A nanobody against a Pseudomonas Ig-like domain

An exposed phenylalanine marks this site on a bacterial Ig-like domain-containing protein from Pseudomonas. It sits on a strand just past a glycine-alanine turn, near a leucine and a proline that offer further nonpolar surface. Every structure described here was computed, and every outcome reflects a prediction about the interface, with no affinity measured.

Target sequence: MSTSQSNAIVPTIVSVKGASGVEIANGGTTIETSVTLAGTAEPAQKVEVFDGAFAKGAAAVDPTGKWALSLTGLSVGLHSITAKALYGAGDASLPRTFTVVLNK

Starting nanobody sequence: EVQLVESGGGLVQAGESLRLSCAASGSISGILFMGWYRQPPGKQREGVAAINSDGNTQYAESVKGRFAISKANAKNTVYLQMNSLRPEDTAVYYCKVETRYATYWGQGTQVTVSS

Co-folded model of the target and the binder:
């Protein structure tokens, strides 16, 4: 019988940067259609990264508890990013959002 | 307290249609998207369709052209029109509302498509 897994680290999303390396704040806007996501999770595990309802890829969590994933080809409009643990109970991060706008 | 109430599931034959509804009880603020997920027998829950707050939609490839998601003008209600149903669409279908503050799930409604 397994015991509860109450100590599993819940993933977080800590930064979103455009191709230029400039941080896009939570709820912020960008003209970039490519971003690099970074966050934390359980060391030596994996997270699955979602944009809205659909997975965009998985990322390995390094021994220090950090992960990163680059997304390309982002559509114009709102993006709501979450990271879901591929371990434990499958807990997900809070959403990190940004809006891709047309270049003015 | 917000609760999501799904309806419209059932047993149908291949090629037929069903319409799922999901209504929220109470006020929800900060909605990012609303959507439908399904859990086929013996498989993990998977996304089917979603509509975000700006009206953009997402669909799984396996349902594009057959399923349509929409939301009601009265707010906090989302629909899934499922046409040309196939046996592989058999699953428990769950409604989800993702907000800036919390995620809400319905209890699920069974859809069974016989050949």
């Amino acid at each position: 019988m397994s015991t509860s897994q109450s100590n599993a680290i819940v993933p977080t999303i800590v930064s979103v940067k455009g191709a230029s390396g400039v941080e896009i704040a939570n709820g912020g806007t960008t003209i970039e259609t490519s971003v690099t996501l970074a966050g934390t999770a359980e060391p030596a595990q994996k997270v699955e990264v979602f944009d809205g309802a659909f997975a965009k890829g998985a990322a390995a969590v390094d021994p220090t508890g950090k992960w990163a994933l680059s997304l390309t080809g982002l559509s114009v409009g709102l993006h709501s990013i979450t990271a879901k643990a591929l371990y434990g109970a499958g807990d997900a991060s809070l959403p990190r959002t940004f809006t891709v706008v047309l270049n003015k | 307290e917000v609760q999501l109430v799904e309806s419209g599931g059932g047993l149908v034959q291949a090629g037929e249609s069903l319409r799922l509804s999901c209504a929220a009880s109470g006020s929800i603020s900060g909605i990012l998207f609303m959507g439908w997920y399904r859990q086929p027998p013996g498989k993990q829950r998977e996304g089917v369709a979603a509509i975000n707050s700006d009206g953009n939609t997402q669909y799984a490839e396996s349902v594009k052209g057959r399923f349509a998601i929409s939301k009601a003008n009265a707010k906090n209600t989302v629909y899934l029109q499922m046409n040309s149903l196939r046996p592989e669409d058999t699953a428990v279908y769950y409604c989800k509302v993702e907000t800036r503050y919390a995620t809400y799930w319905g209890q699920g409604t069974q859809v069974t498509v016989s050949s």

Residues are numbered sequentially along each chain, without an antibody numbering scheme. In the starting model, the nanobody's CDR1 placed L32 against target S80, P95 and T97, and F33 against target G52, A53 and S80. In CDR2, D54 hydrogen-bonded to the backbone of target L78, while Q58 bonded to the backbone of target D51 and A53 and lay against that phenylalanine, F54. Framework residues Y37 and A60 met target A53 and F54 respectively, and E98 in CDR3 rested on target P95. Every swap below is in the nanobody, and each candidate was built from the best design so far and compared with it.

The first candidate carried F33T, replacing the CDR1 ring that covered target G52, A53 and S80. Predicted binding was greatly reduced, and the nanobody could no longer be placed with confidence. Those small target residues leave a shallow surface that suits a broad ring, and threonine was probably too short to cover it.

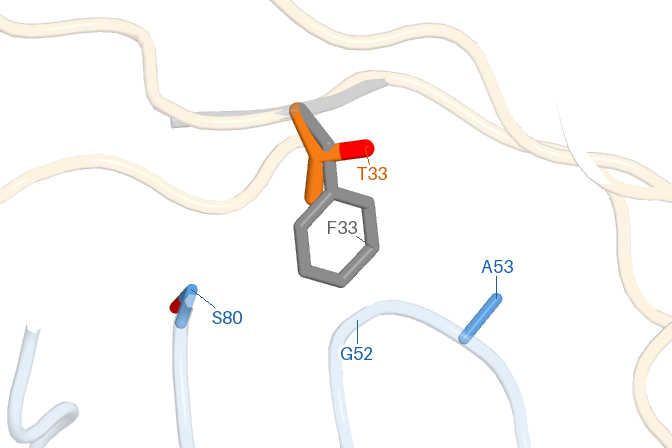
F33T is laid onto the earlier design's pose beside target G52, A53 and S80, with the old side chain gray, the new one orange and target residues blue. These views use one predicted model apiece and draw its polar contacts as dashes; only those that persist from model to model count as bonds in the text.

D54V+E98N changed both the aspartate bonded to the backbone of target L78 and the glutamate lying on target P95. The pair sharply reduced predicted binding and left no reliable model of the complex. Valine's side chain cannot hydrogen-bond and asparagine is shorter than glutamate, so either swap could have been responsible.

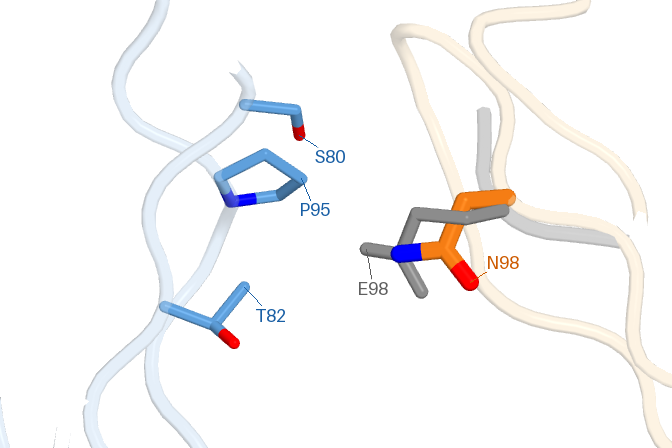
E98N is shown on the earlier design's pose, near target S80, T82 and P95.

Next came E98V alone, at that same CDR3 contact with target P95. Predicted binding was again much reduced, with no dependable pose. Valine might seem a natural partner for a proline ring, but it probably lacked the reach of glutamate, or its polar tip.

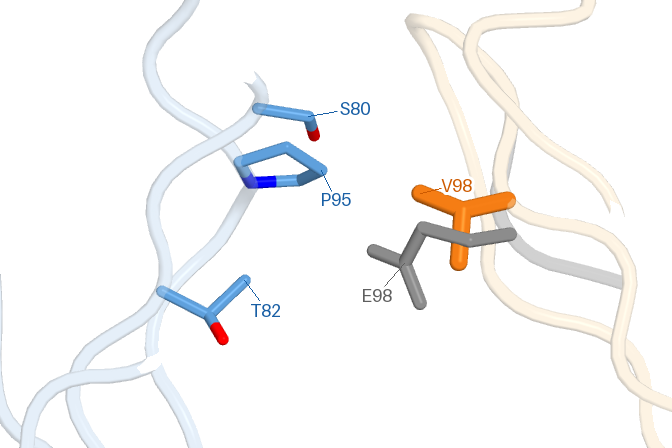
E98V is shown with target S80, T82 and P95.

In N52P+Q58W, both swaps fell in CDR2, where N52 had grazed target L78 and Q58 had engaged target D51, A53 and F54. The result was a large reduction in predicted binding and an uncertain placement. Tryptophan cannot reproduce the hydrogen bonds of an amide, and proline may have distorted the loop, though their effects could not be separated.

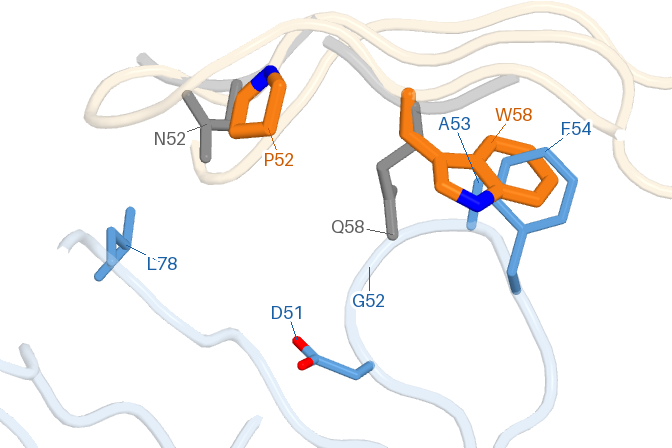
Q58W and N52P are laid onto the earlier pose beside target D51, G52, A53, F54 and L78.

F33E+N56T replaced the ring over target G52, A53 and S80, along with a CDR2 asparagine that brushed target V76 and G77. Predicted binding was heavily reduced, and no convincing complex emerged. Burying a carboxylate on a largely nonpolar patch would be costly, but the threonine may have contributed too.

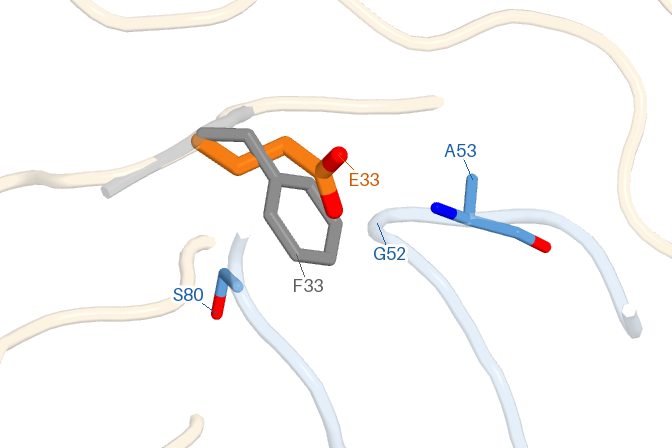
F33E appears on the earlier pose with target G52, A53 and S80.

N56V then changed only that asparagine, with its light touch on target V76 and G77. This single swap greatly reduced predicted binding and left the pose unresolved. So slight a contact does not explain the loss; perhaps a branched, nonpolar residue suited the CDR2 turn poorly.

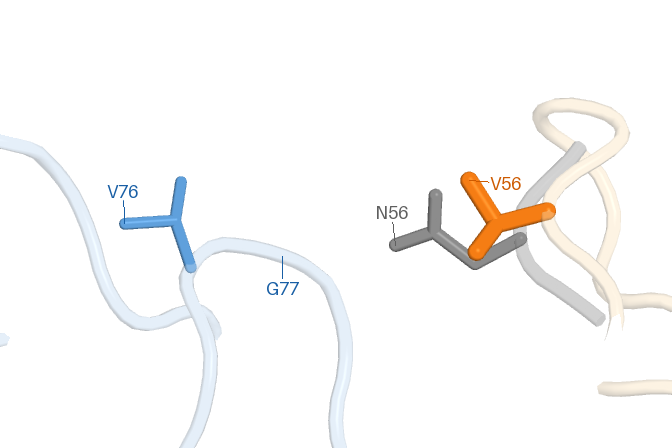
N56V is laid onto the earlier pose near target V76 and G77.

E98S+T99L altered neighbouring CDR3 residues, the first resting on target P95 and the second just reaching it. Predicted binding was strongly reduced, without a trustworthy pose. Serine may have been too short to meet the proline, although the leucine could also have disturbed the loop.

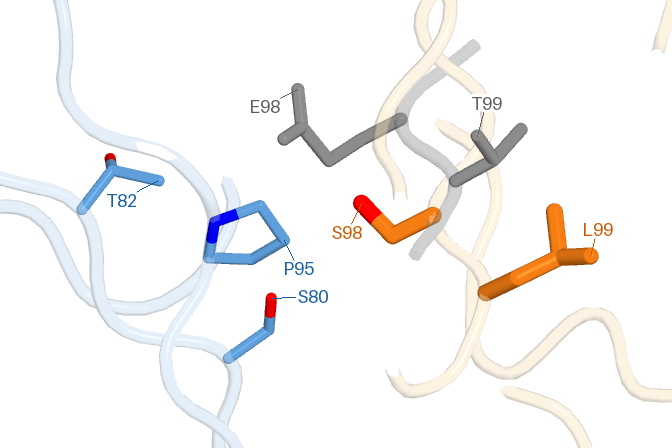
E98S and T99L are shown with target S80, T82 and P95.

With D54S+Q58R, the swaps fell on the two CDR2 residues bonded to the target's backbone, D54 at L78 and Q58 at D51 and A53. A steep reduction in predicted binding followed, and the docking became uncertain. Arginine might look attractive near target D51, but the existing bond was to that residue's main chain, where fit probably mattered more than charge. The serine may also have weakened the link to target L78.

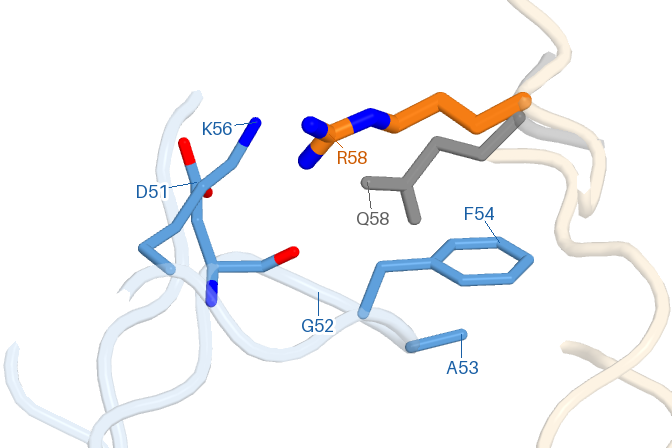
Q58R is drawn on the earlier pose with target D51, G52, A53, F54 and K56.

L32I+R100Y changed the CDR1 leucine spanning target S80, P95 and T97, and a CDR3 arginine at the edge of target P95. Predicted binding was essentially unchanged, and the starting design remained the best so far. I32 kept only the proline contact, and Y100 skimmed target T97. The nanobody's A60 and E98 also lost their packing against target F54 and P95. The thinner contacts do not explain the even outcome.

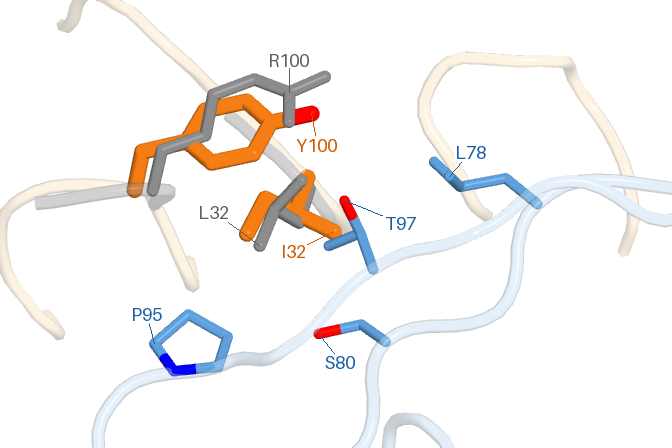
L32I and R100Y are shown with target L78, S80, P95 and T97.

E98A cut the glutamate lying on target P95 back to a methyl group. Predicted binding was reduced by a wide margin, and the model settled on no clear pose. Together with the valine result, this suggested that a short nonpolar side chain could not do the job here.

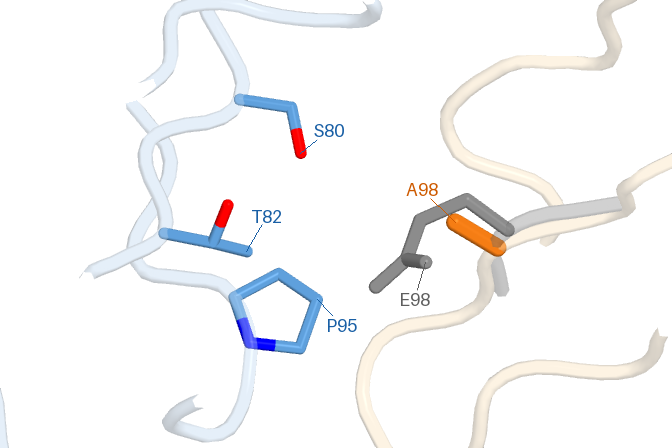
E98A is shown near target S80, T82 and P95.

Q58V+Y59R replaced the glutamine bonded to target D51 and A53 and the adjacent CDR2 tyrosine, which lightly touched target F54. The candidate showed greatly reduced predicted binding and could not be docked reliably. Losing the amide is a plausible cause, though the arginine's share is unknown.

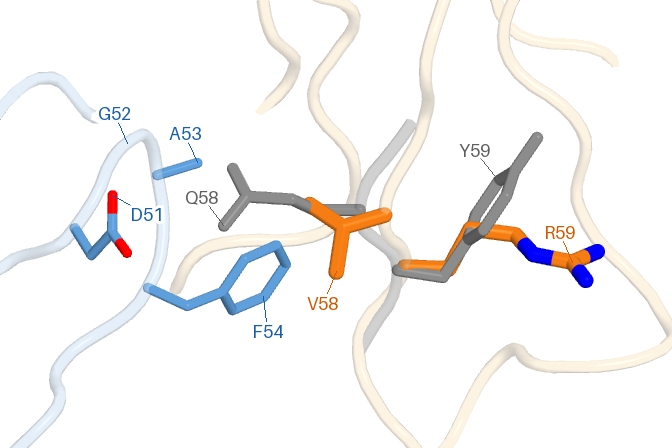
Q58V and Y59R are laid onto the earlier pose beside target D51, G52, A53 and F54.

S53L+Q58N combined a swap at a CDR2 serine bordering target L78 with a shortening of the glutamine that reached target D51, A53 and F54. Here too, predicted binding was much reduced and the pose was in doubt. Asparagine keeps the amide but may hold it too far from the target's backbone; the bulkier L53 could equally have interfered.

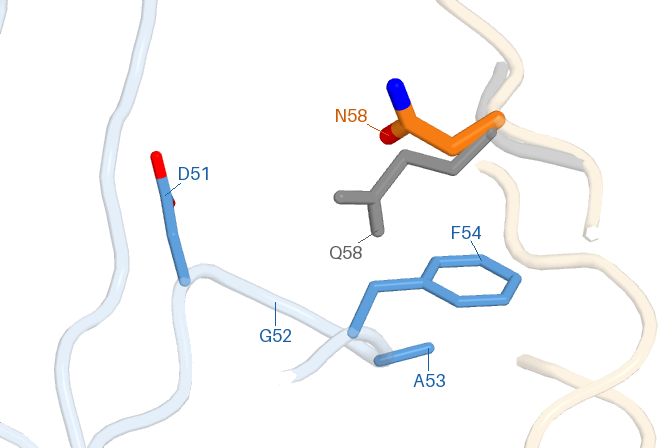
Q58N is shown on the earlier pose with target D51, G52, A53 and F54.

F33G+Q58E changed two residues that met the target's G52–A53 turn, one with a ring and the other with hydrogen bonds. Predicted binding was drastically reduced, leaving no credible placement. Glycine removes the ring entirely, and glutamate cannot normally donate a hydrogen bond and would bring a like charge near target D51. Either might have been enough.

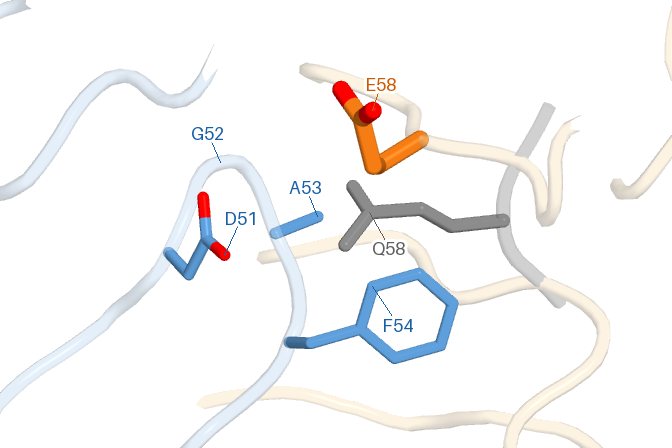
Q58E is shown with target D51, G52, A53 and F54.

Y101L+T103S lay farther along CDR3, where Y101 grazed target L94 and T103 made no consistent contact. Predicted binding was improved, and this became the best design so far. L101 still only brushed target L94 and S103 stayed clear, but the nanobody's R100 gained a hydrogen bond to target T97. The pair may have acted indirectly, by letting the loop settle differently.

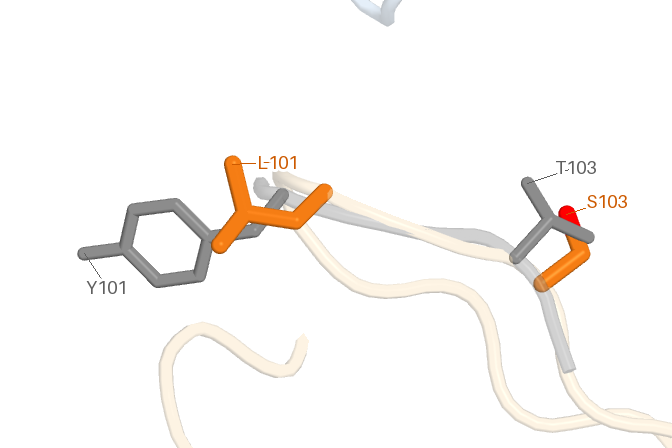
Y101L and T103S are shown, with no target residue close enough to be drawn.

On that background, L101Y+A102S restored the tyrosine in place of the leucine near target L94 and changed an alanine with no regular target contact. It reduced predicted binding and was not kept. Neither new residue touched the target consistently. A preference for leucine at 101 would fit both this candidate and the previous one, but each carried a second swap.

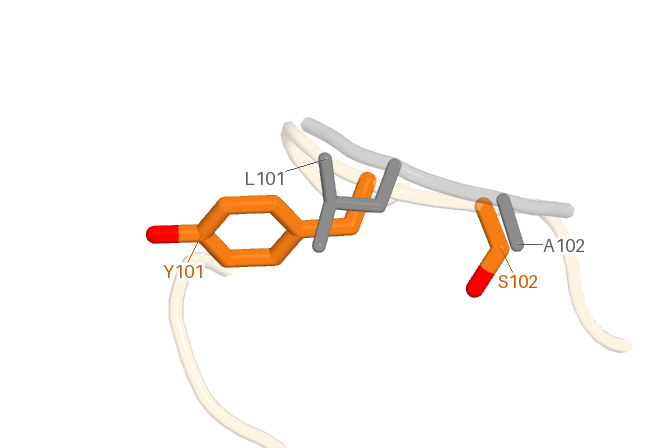
L101Y and A102S are shown, both too far from the target for any of its residues to be drawn.

N56S+E98Q was also made on the design carrying Y101L+T103S. In that model, N56 hydrogen-bonded to the backbone of target V76, and E98 only skimmed target T82 and P95. The pair improved predicted binding and was carried forward. Q98 sat against target P95, S56 lightly touched target L78, and the nanobody's N52 now leaned on that leucine too, while the bonds to target V76 and T97 disappeared.

Glutamine keeps the length and polarity of glutamate without the charge, which may explain why it was accepted where shorter residues had not been. Serine, small and unbranched, may fit the CDR2 turn better than valine or threonine. Neither swap can take the credit alone.

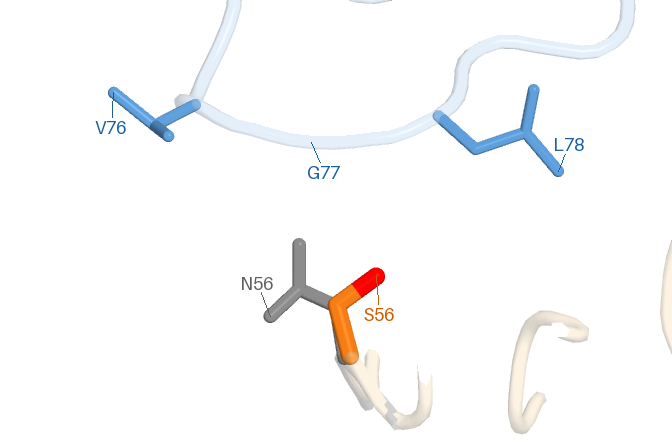
N56S is shown with target V76, G77 and L78.

N52L followed, replacing the CDR2 asparagine that now lay against target L78. Predicted binding was improved, making this the best design so far. L52 kept that contact, the nanobody's D54 added packing against the same leucine, and Q58 regained backbone bonds to target D51 and A53 that had lapsed along the way. Leucine is a better chemical match for leucine than an amide is, and it probably seated the whole loop more snugly.

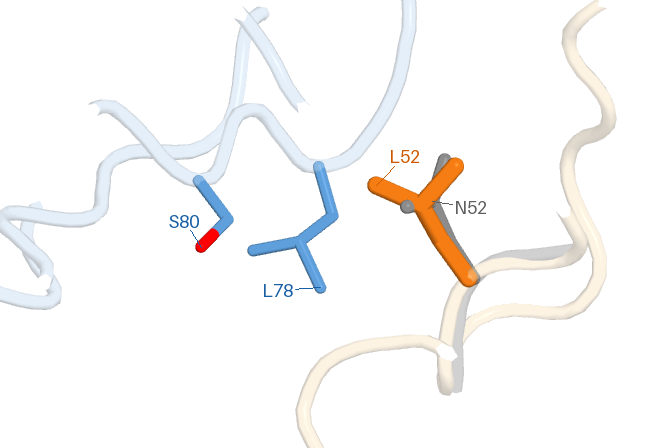
N52L is shown beside target L78 and S80.

F33I+Y59W replaced the ring over target G52, A53 and S80 and the tyrosine at the edge of target F54. Predicted binding was greatly reduced, although a pose was still obtained. I33 reached target G52 and S80 but missed A53, and W59 only brushed F54. The nanobody's Q58 picked up target G52, while Q98 lost its packing on target P95. Incomplete coverage of the turn seemed the likelier cause.

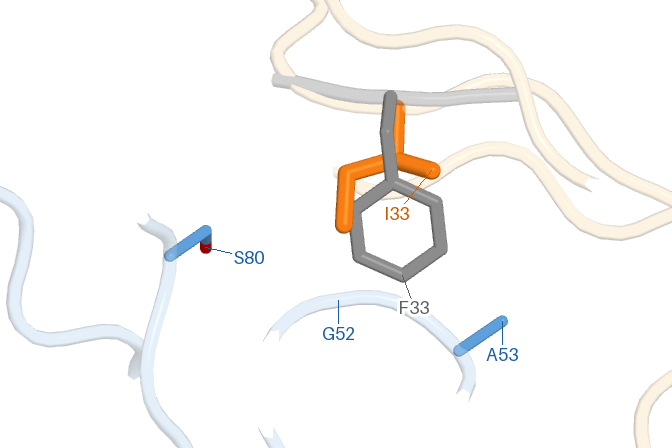
F33I is shown with target G52, A53 and S80.

Y59W was then made alone, again replacing the tyrosine that grazed target F54. It left predicted binding about unchanged and was not adopted. The larger ring made the same marginal contact. This pointed to F33I as the source of the preceding loss, and suggested that hydrophobicity without a broad ring was not enough at 33.

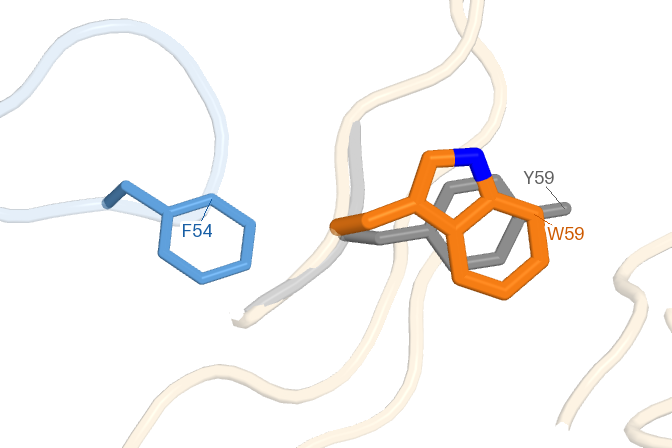
Y59W is shown beside target F54.

The best design overall carried N52L+N56S+E98Q+Y101L+T103S. Its predicted binding was greatly improved over the start, and its interface was modelled with confidence.

Final nanobody sequence: EVQLVESGGGLVQAGESLRLSCAASGSISGILFMGWYRQPPGKQREGVAAILSDGSTQYAESVKGRFAISKANAKNTVYLQMNSLRPEDTAVYYCKVQTRLASYWGQGTQVTVSS

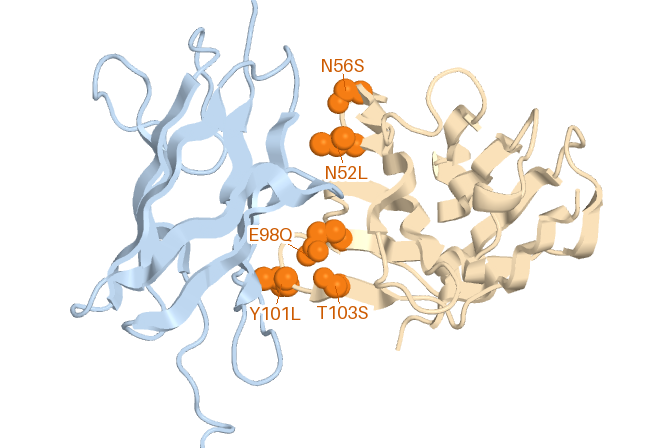
The whole final complex is shown with the target pale blue, the nanobody pale orange and the side chains that differ from the start as orange spheres.

For this target, the predictions favor a binder that covers the G52–A53 turn with a flat aromatic ring and hydrogen-bonds to the exposed backbone nearby. In the nanobody, that means phenylalanine at 33, supported by framework Y37, and glutamine at 58, which bonds to target D51 and A53 and joins A60 against target F54. Every candidate that changed 33 or 58 had much lower predicted binding, although 58 was never changed alone.

Target L78 is best met by leucine at nanobody position 52, with D54 kept for its backbone bond. Target P95 favors a long polar side chain at 98, glutamine in the best design, with L32 alongside spanning target S80, P95 and T97. Serine at 56, leucine at 101 and serine at 103 belong to the favored combination, though none was isolated. The predictions argue against smaller or charged residues at 33, short ones at 98 and valine at 56, and they offer no reward for a larger ring at 59.